The target is a DUF4468 domain-containing protein from Flavobacteriaceae.

Target sequence: MKKAIIISTLLFFGLEPISAQSKETILEEIRSEYKTIRNNITSYVKKSPEIELNTTEGGLVTAYFDNKDLRLIEIIEFGETGKNITQYYFKSKKLFFAFDQQYRYNIPIYNEEFDANKTTIIEDRYYFQKEKLFLWLDTNKNKVDLTLKANKMIGKNIVDYIKKLKHELKKEQKH

Starting binder: MNYTKEQIKEMYRKDLQAVKAKAEAEGRGYNVDDKFRITKLVISYNPYLTSEELTEVLEEVES

In silico complex, binder last:
């Protein structure tokens, strides 16, 4: 019965969740790469292309390059009731992390009762592996369920939008 | 807090209807920008509405 014991031992080691350890390793790599980008951001070349945003309030798109390598796209969208800052982080031409900050004003900005100190900040963090969303954290860093109907297309729609932005960036760079 | 849950649901519905109305006015289905806008709406209302409420209104507007 030594063969059966060995098989059971191998199956037990095979039951260790390789994907769970791989996920933590991927998260550590993402956090490390995020910090690298943030620590070096002042040395990157910035470009502010004229890209149409799907907003009525207008906004600013800034792309950050380490030499020719796109590392960050930042989108700032302005409005009467708030502003949004969205950051898309890249390594080796692939999106690996997105950070969204929604600033919601207590009342529309031109109202006399507007108070910047009462602004609510909502944060969302998106983690990608091979451009597939696998983790979404809300403001309180709680995991959002990606299997729910409202949520399951979010990763694909973000990646598709990023492909469009990258295409628009290349058109601007040809000139 | 200035808004009830029902008021927030109505705001969400109107925002979704605006995306649909723009696509219809342009004689087209949803493009990449429209799908992304809808995604941003789901994200922005997620703190206030349940996943069931988010889905219900989204399906209503698309019907």
């Amino acid at each position: 019965m030594k063969k059966a014991i060995i098989i059971s031992t191998l199956l037990f080691f095979g039951l260790e969740p390789i994907s769970a350890q791989s996920k933590e390793t991927i998260l550590e790599e993402i956090r490390s790469e995020y910090k690298t980008i943030r620590n070096n951001i002042t040395s990157y070349v910035k470009k502010s292309p004229e890209i149409e945003l799907n907003t009525t309030e207008g906004g600013l798109v800034t792309a950050y390059f380490d030499n020719k390598d796109l590392r960050l796209i930042e989108i700032i969208e302005f409005g009467e009731t708030g502003k949004n800052i969205t950051q898309y982080y890249f390594k080796s031409k692939k999106l690996f992390f997105a950070f969204d900050q929604q600033y919601r004003y207590n009342i529309p900005i031109y109202n006399e009762e507007f108070d910047a100190n009462k602004t609510t900040i909502i944060e969302d963090r998106y983690y990608f592996q091979k451009e597939k969303l696998f983790l979404w954290l809300d403001t309180n860093k709680n995991k959002v369920d990606l299997t729910l109907k409202a949520n399951k297309m979010i990763g694909k729609n973000i990646v598709d939008y990023i492909k469009k932005l990258k295409h628009e960036l290349k058109k601007e760079q040809k000139h | 807090m200035n808004y009830t849950k029902e008021q927030i649901k109505e705001m969400y519905r109107k925002d979704l209807q605006a995306v649909k109305a723009k696509a219809e006015a342009e004689g087209r289905g949803y493009n990449v920008d429209d799908k992304f806008r809808i995604t941003k709406l789901v994200i922005s209302y997620n703190p206030y509405l349940t996943s069931e409420e988010l889905t219900e209104v989204l399906e209503e507007v698309e019907s």

All structures and binding effects described here are computed predictions, and none has been measured.

The first candidate makes V32->I and K35->H in the binder's second helix. V32 rests against target D160 and Y161, while K35 only grazes target N157. Binding is predicted to fall below that of the parent, the best design so far. The complex cannot be modelled reliably, and either edit could be responsible.

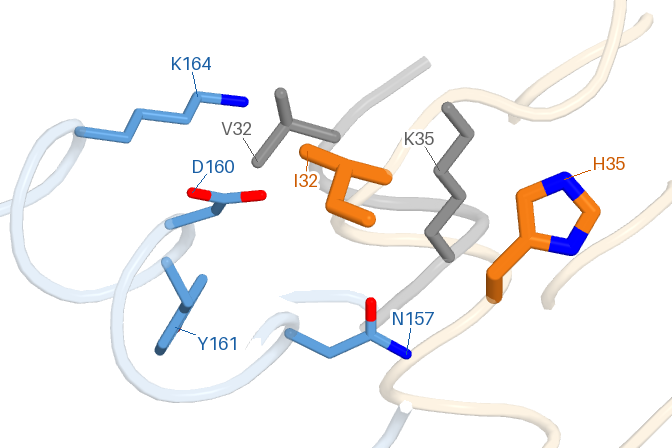
V32->I and K35->H near target N157, D160, Y161 and K164, with old side chains in gray, new ones in orange and target residues in blue. In every panel, a dashed line is a polar contact in that particular model; some don't hold up in repeat predictions, and the text doesn't count them.

The next candidate pairs D33->L with T39->Y on the same helix. D33 forms a salt bridge with target K164, and T39 lies against target I154 and hydrogen-bonds to N157. Together the edits yield a looser predicted binder, with no dependable pose. Leucine cannot keep the salt bridge and tyrosine may be too large, but the two effects are not separated.

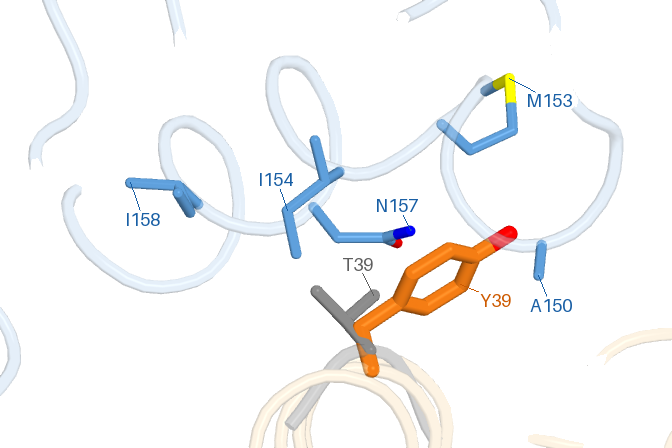
T39->Y among target A150, M153, I154, N157 and I158.

Q7->E in the first helix comes with R37->M in the second, and neither old residue has a lasting target contact. The predicted association is favored over the parent's, and both edits are kept. E7 stays off the interface, and M37 brushes target N54 and T55. Elsewhere, binder K35, S51 and E52 gain contacts with target N157, N151 and L148 respectively, while some contacts with target Y161 and K149 go. A small resettling of the binder may explain the gain, which cannot be assigned to one edit.

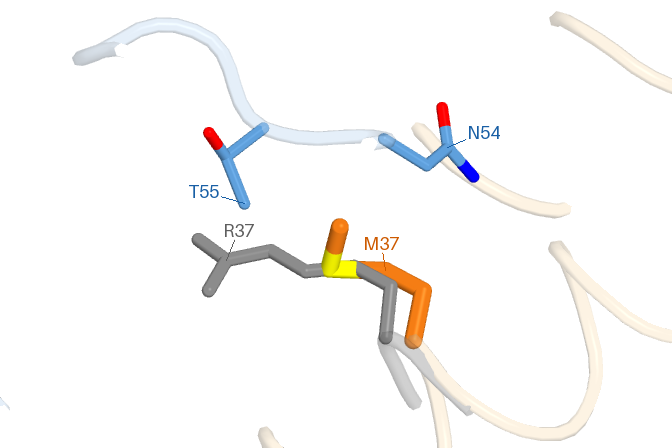
R37->M beside target N54 and T55.

K22->L replaces a first-helix lysine that just reaches target N54. Predicted binding suffers, and the binder's placement becomes uncertain. So light a contact does little to explain this, though a probably exposed site may prefer a charged side chain.

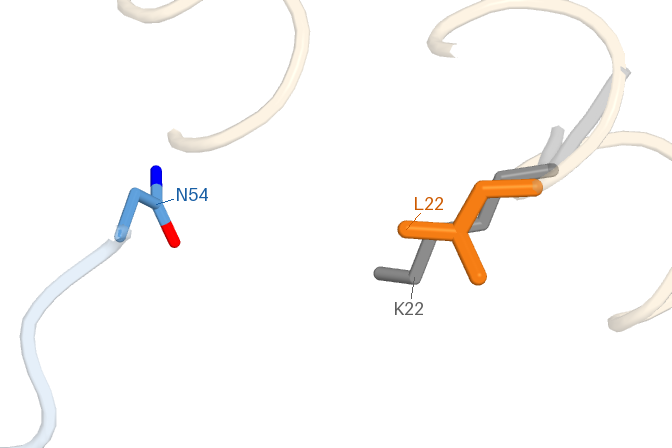
K22->L beside target N54.

I43->R and T55->D follow. I43, in the second helix, sits against target Y126 and W136, and binder T55, in the third, hydrogen-bonds to the backbone of target A150. With these edits the complex is expected to form far less readily, and no trustworthy pose emerges. Burying a charge against the aromatic rings is a plausible cost, although D55 may contribute too.

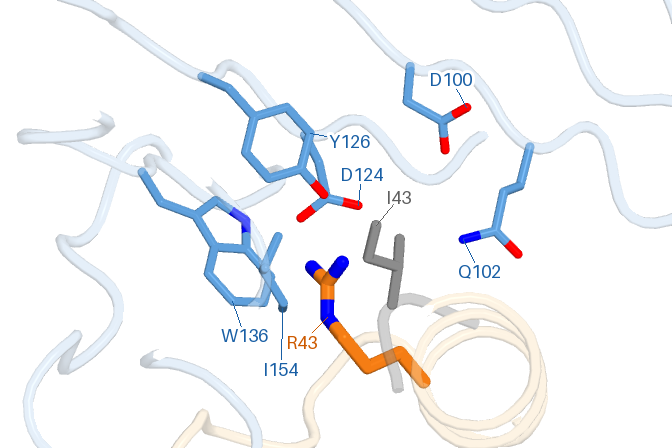
I43->R, overlaid on the parent's pose, with target D100, Q102, D124, Y126, W136 and I154.

T55->Y alone changes the binder threonine that bonds to the backbone of target A150. The candidate is predicted to bind much more loosely than the parent. Its pose is unresolved, but a large ring probably fits poorly where a short side chain approaches the target's main chain.

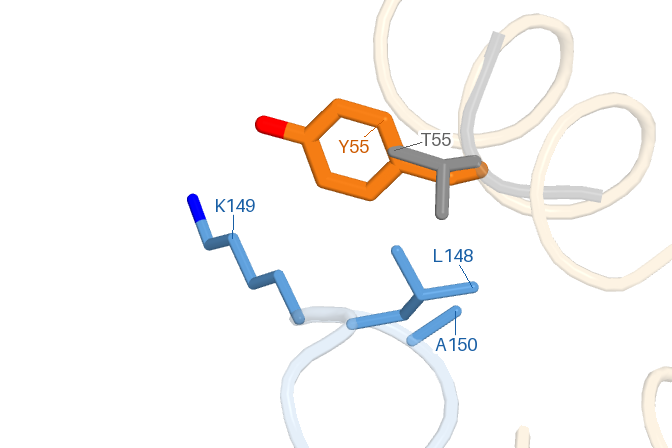
Binder T55->Y near target L148, K149 and A150.

Another candidate combines D34->E and L58->A. D34, in the second helix, skims target N54, and L58, in the third, leans on target A150. The prediction is a large regression, with no reliable placement. Alanine removes hydrophobic bulk that may support both the contact and the binder's own fold, though E34 could share the cost.

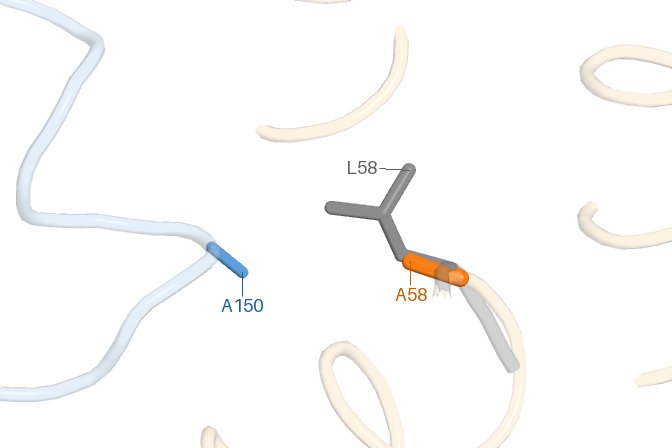
L58->A, overlaid on the parent's pose, with target A150.

M37->Y alters the methionine that lightly touches target N54 and T55. This yields a weaker predicted binder whose docking is uncertain. A rigid ring may suit this polar loop less well than a flexible chain does.

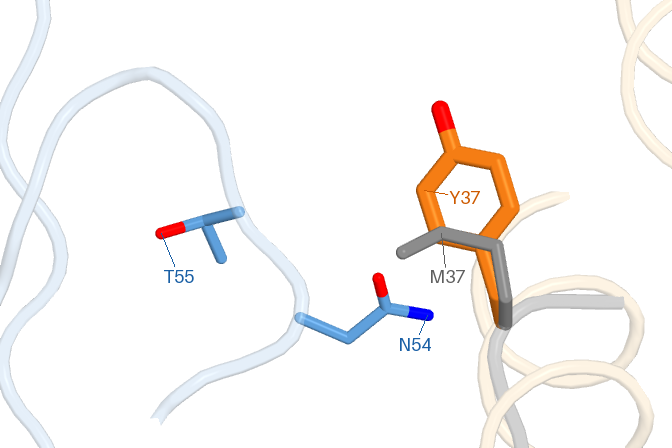
M37->Y beside target N54 and T55.

Y48->W is tried with L54->I. Y48, in the loop after the second helix, lies against target R104 and hydrogen-bonds to it, while L54, in the third helix, grazes target A150. The predicted association is strongly disfavored, and the model settles on no firm pose. Tryptophan lacks tyrosine's hydroxyl and isoleucine is less suited to helices than leucine, so either could matter.

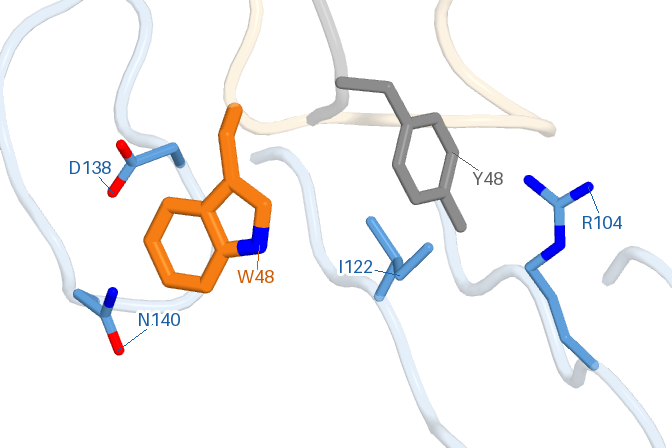
Y48->W, overlaid on the parent's pose, with target R104, I122, D138 and N140.

E59->Q neutralizes a third-helix residue that rests on target K149. Predicted binding weakens. Q59 keeps the contact and binder T55 now touches K149 as well, so the likely cost is the lost attraction between acid and lysine.

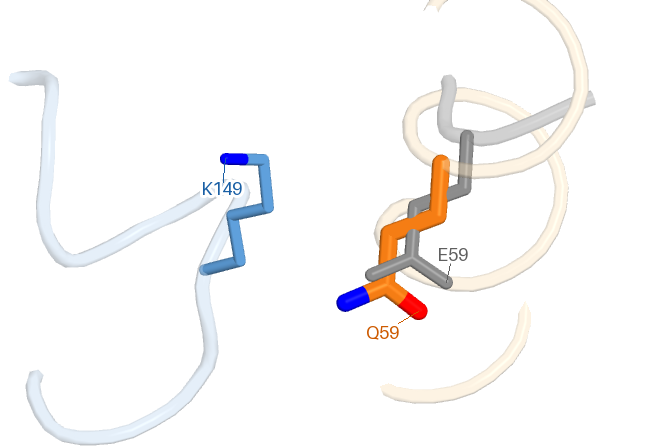
E59->Q beside target K149.

M1->T, at a terminus with no stable target contact, accompanies F36->H, where the second-helix phenylalanine meets target Y161. The complex is expected to form less readily. H36 still touches Y161, and binder V32 shifts from target D160 to Y161 and K164. Binder V42 and N46 lose their packing on target A150 and W136, and binder K35 comes close to the like charge of target K156. The more polar ring is the likelier cause, though it is not tested alone.

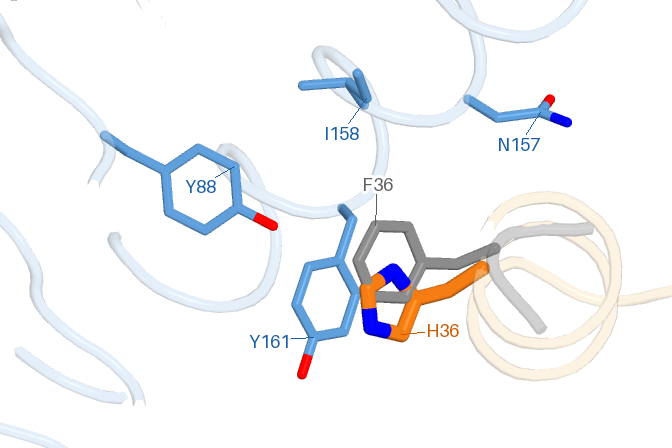
F36->H among target Y88, N157, I158 and Y161.

K9->I changes a first-helix residue off the interface, and T39->S trims the threonine that contacts target I154 and N157. The candidate is likely a tighter binder by prediction and becomes the parent. S39 keeps both the packing and the hydrogen bond, and I9 stays clear of the target. Binder K35, I43 and T55 gain packing on target N157, I154 and K149 respectively, while binder S51, E52 and E62 lose contacts. The smaller serine may let the helix sit closer, but I9 could also contribute.

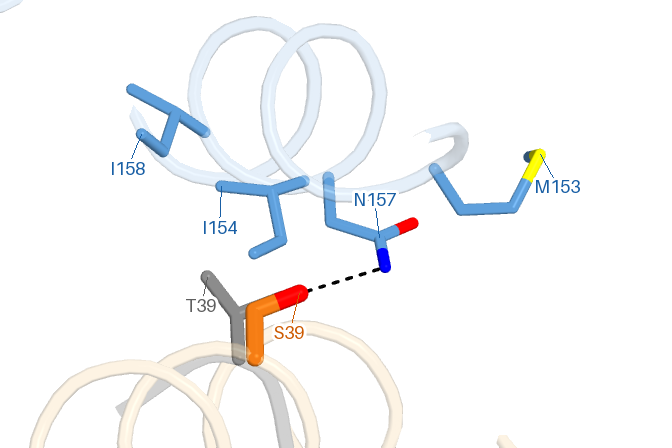
T39->S among target M153, I154, N157 and I158.

N46->R lengthens a residue at the end of the second helix that only brushes target W136. The prediction is a large improvement, and the edit is carried forward. R46 lies against target W136 and V144 and forms a salt bridge with D138. Arginine's long stem and charged tip seem to suit a hydrophobic surface bordered by an acid, outweighing some lost packing at binder K35, I43 and S51.

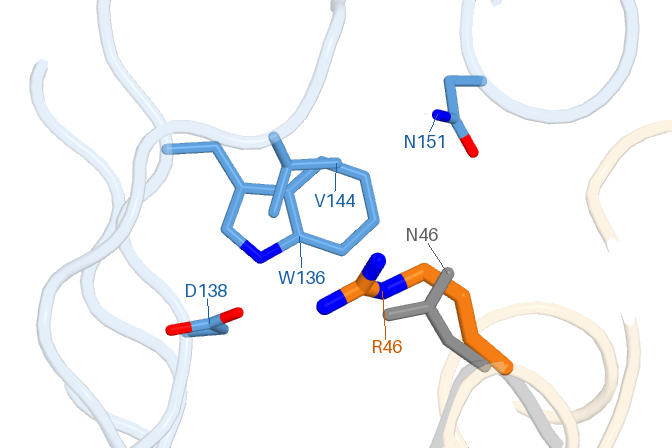
N46->R among target W136, D138, V144 and N151.

S39->T restores threonine where serine touches target I154 and hydrogen-bonds to N157. It yields a looser predicted binder. T39 makes the same contacts, and the third helix even gains some, so the contacts do not explain the drop. The single edit does show serine to be preferred in this parent, perhaps because the extra methyl crowds the site.

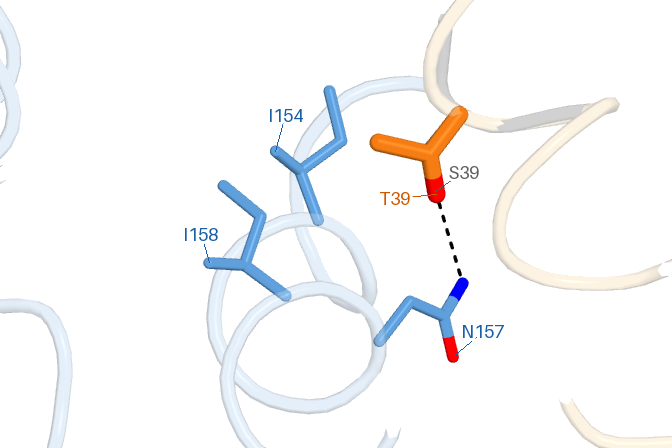
S39->T near target I154, N157 and I158.

S39->E puts an acid at the same spot against target I154 and N157. The predicted association is heavily disfavored, and no convincing pose is found. A longer, charged side chain probably fits badly in this close, partly hydrophobic space.

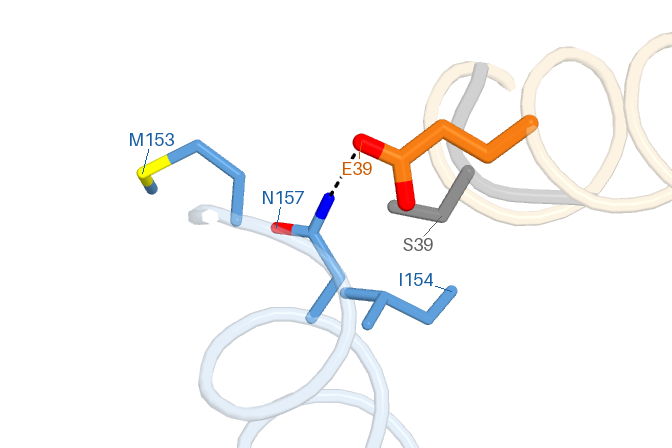
S39->E near target M153, I154 and N157.

V32->Y is combined with T55->Y. V32 lies across target D160, Y161 and K164, and binder T55 touches target K149. Predicted binding suffers badly. Y32 retains only D160, while Y55 meets target A150 and hydrogen-bonds to N151. Binder K35, V42 and Y48 lose contacts with target N157, A150 and R104, suggesting that the added bulk displaces the binder. T55->Y is costly by itself in an earlier parent, so the share of V32->Y is unclear.

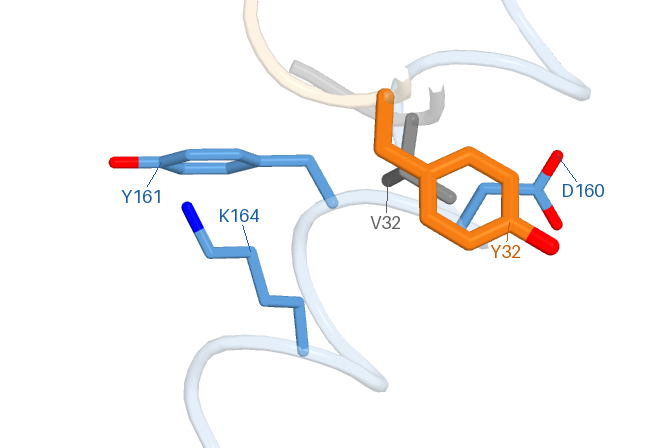
V32->Y near target D160, Y161 and K164.

K35->R comes with S39->Q. The backbone of K35 and the serine both hydrogen-bond to target N157, and the serine also touches I154. The complex is expected to form much less readily. R35 only skims target N157 and D160, Q39 lies against I154 and N157 without the hydrogen bond, and binder V32 and V42 lose packing. Crowding at position 39 would fit the other candidates there, but R35 may add to the loss.

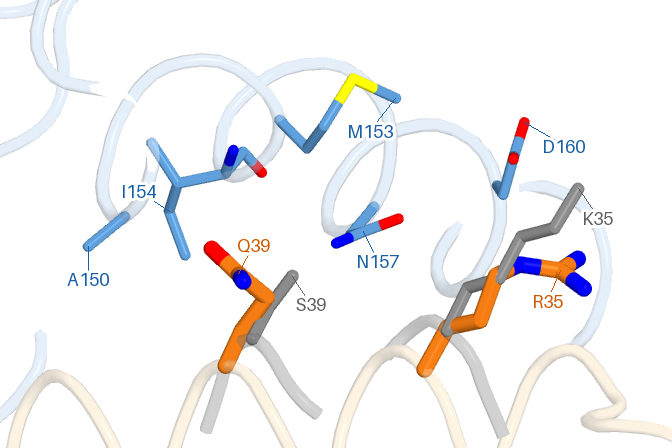
S39->Q and K35->R near target A150, M153, I154, N157 and D160.

The best design carries Q7->E, K9->I, R37->M, T39->S and N46->R. It has a confidently modelled interface and is predicted to bind far better than the starting binder.

Final binder: MNYTKEEIIEMYRKDLQAVKAKAEAEGRGYNVDDKFMISKLVISYRPYLTSEELTEVLEEVES

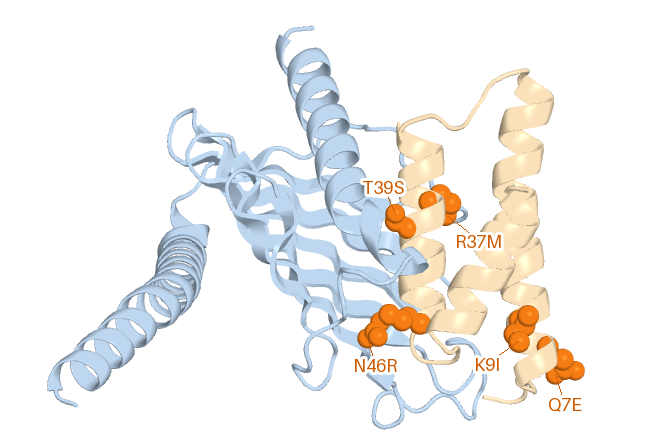
The final complex, with the target in pale blue, the binder in pale orange and the side chains that differ from the start as orange spheres.

The predictions favor a binder whose second helix lies closely along the target helix bearing I154, N157 and Y161. The clearest preferences are arginine at binder position 46, reaching target W136, V144 and D138, and a small serine at 39, bonding to target N157. The best design also keeps hydrophobic V32 and F36 on target Y161, V42 on A150 and I154, and I43 on W136 and I154, though these are tested only in paired edits or not at all.

Around that core, the predictions favor an acid at binder 59 facing target K149, and a compact threonine at 55. Binder D33 and K40 form salt bridges with target K164 and E77, and binder Y48 hydrogen-bonds to target R104, although their separate contributions are unknown. The predictions argue against side chains larger than serine at binder 39, tyrosine at 37 or 55, leucine at 22 and a neutral amide at 59. Less certainly, they also disfavor polar or charged replacements at 36 and 43.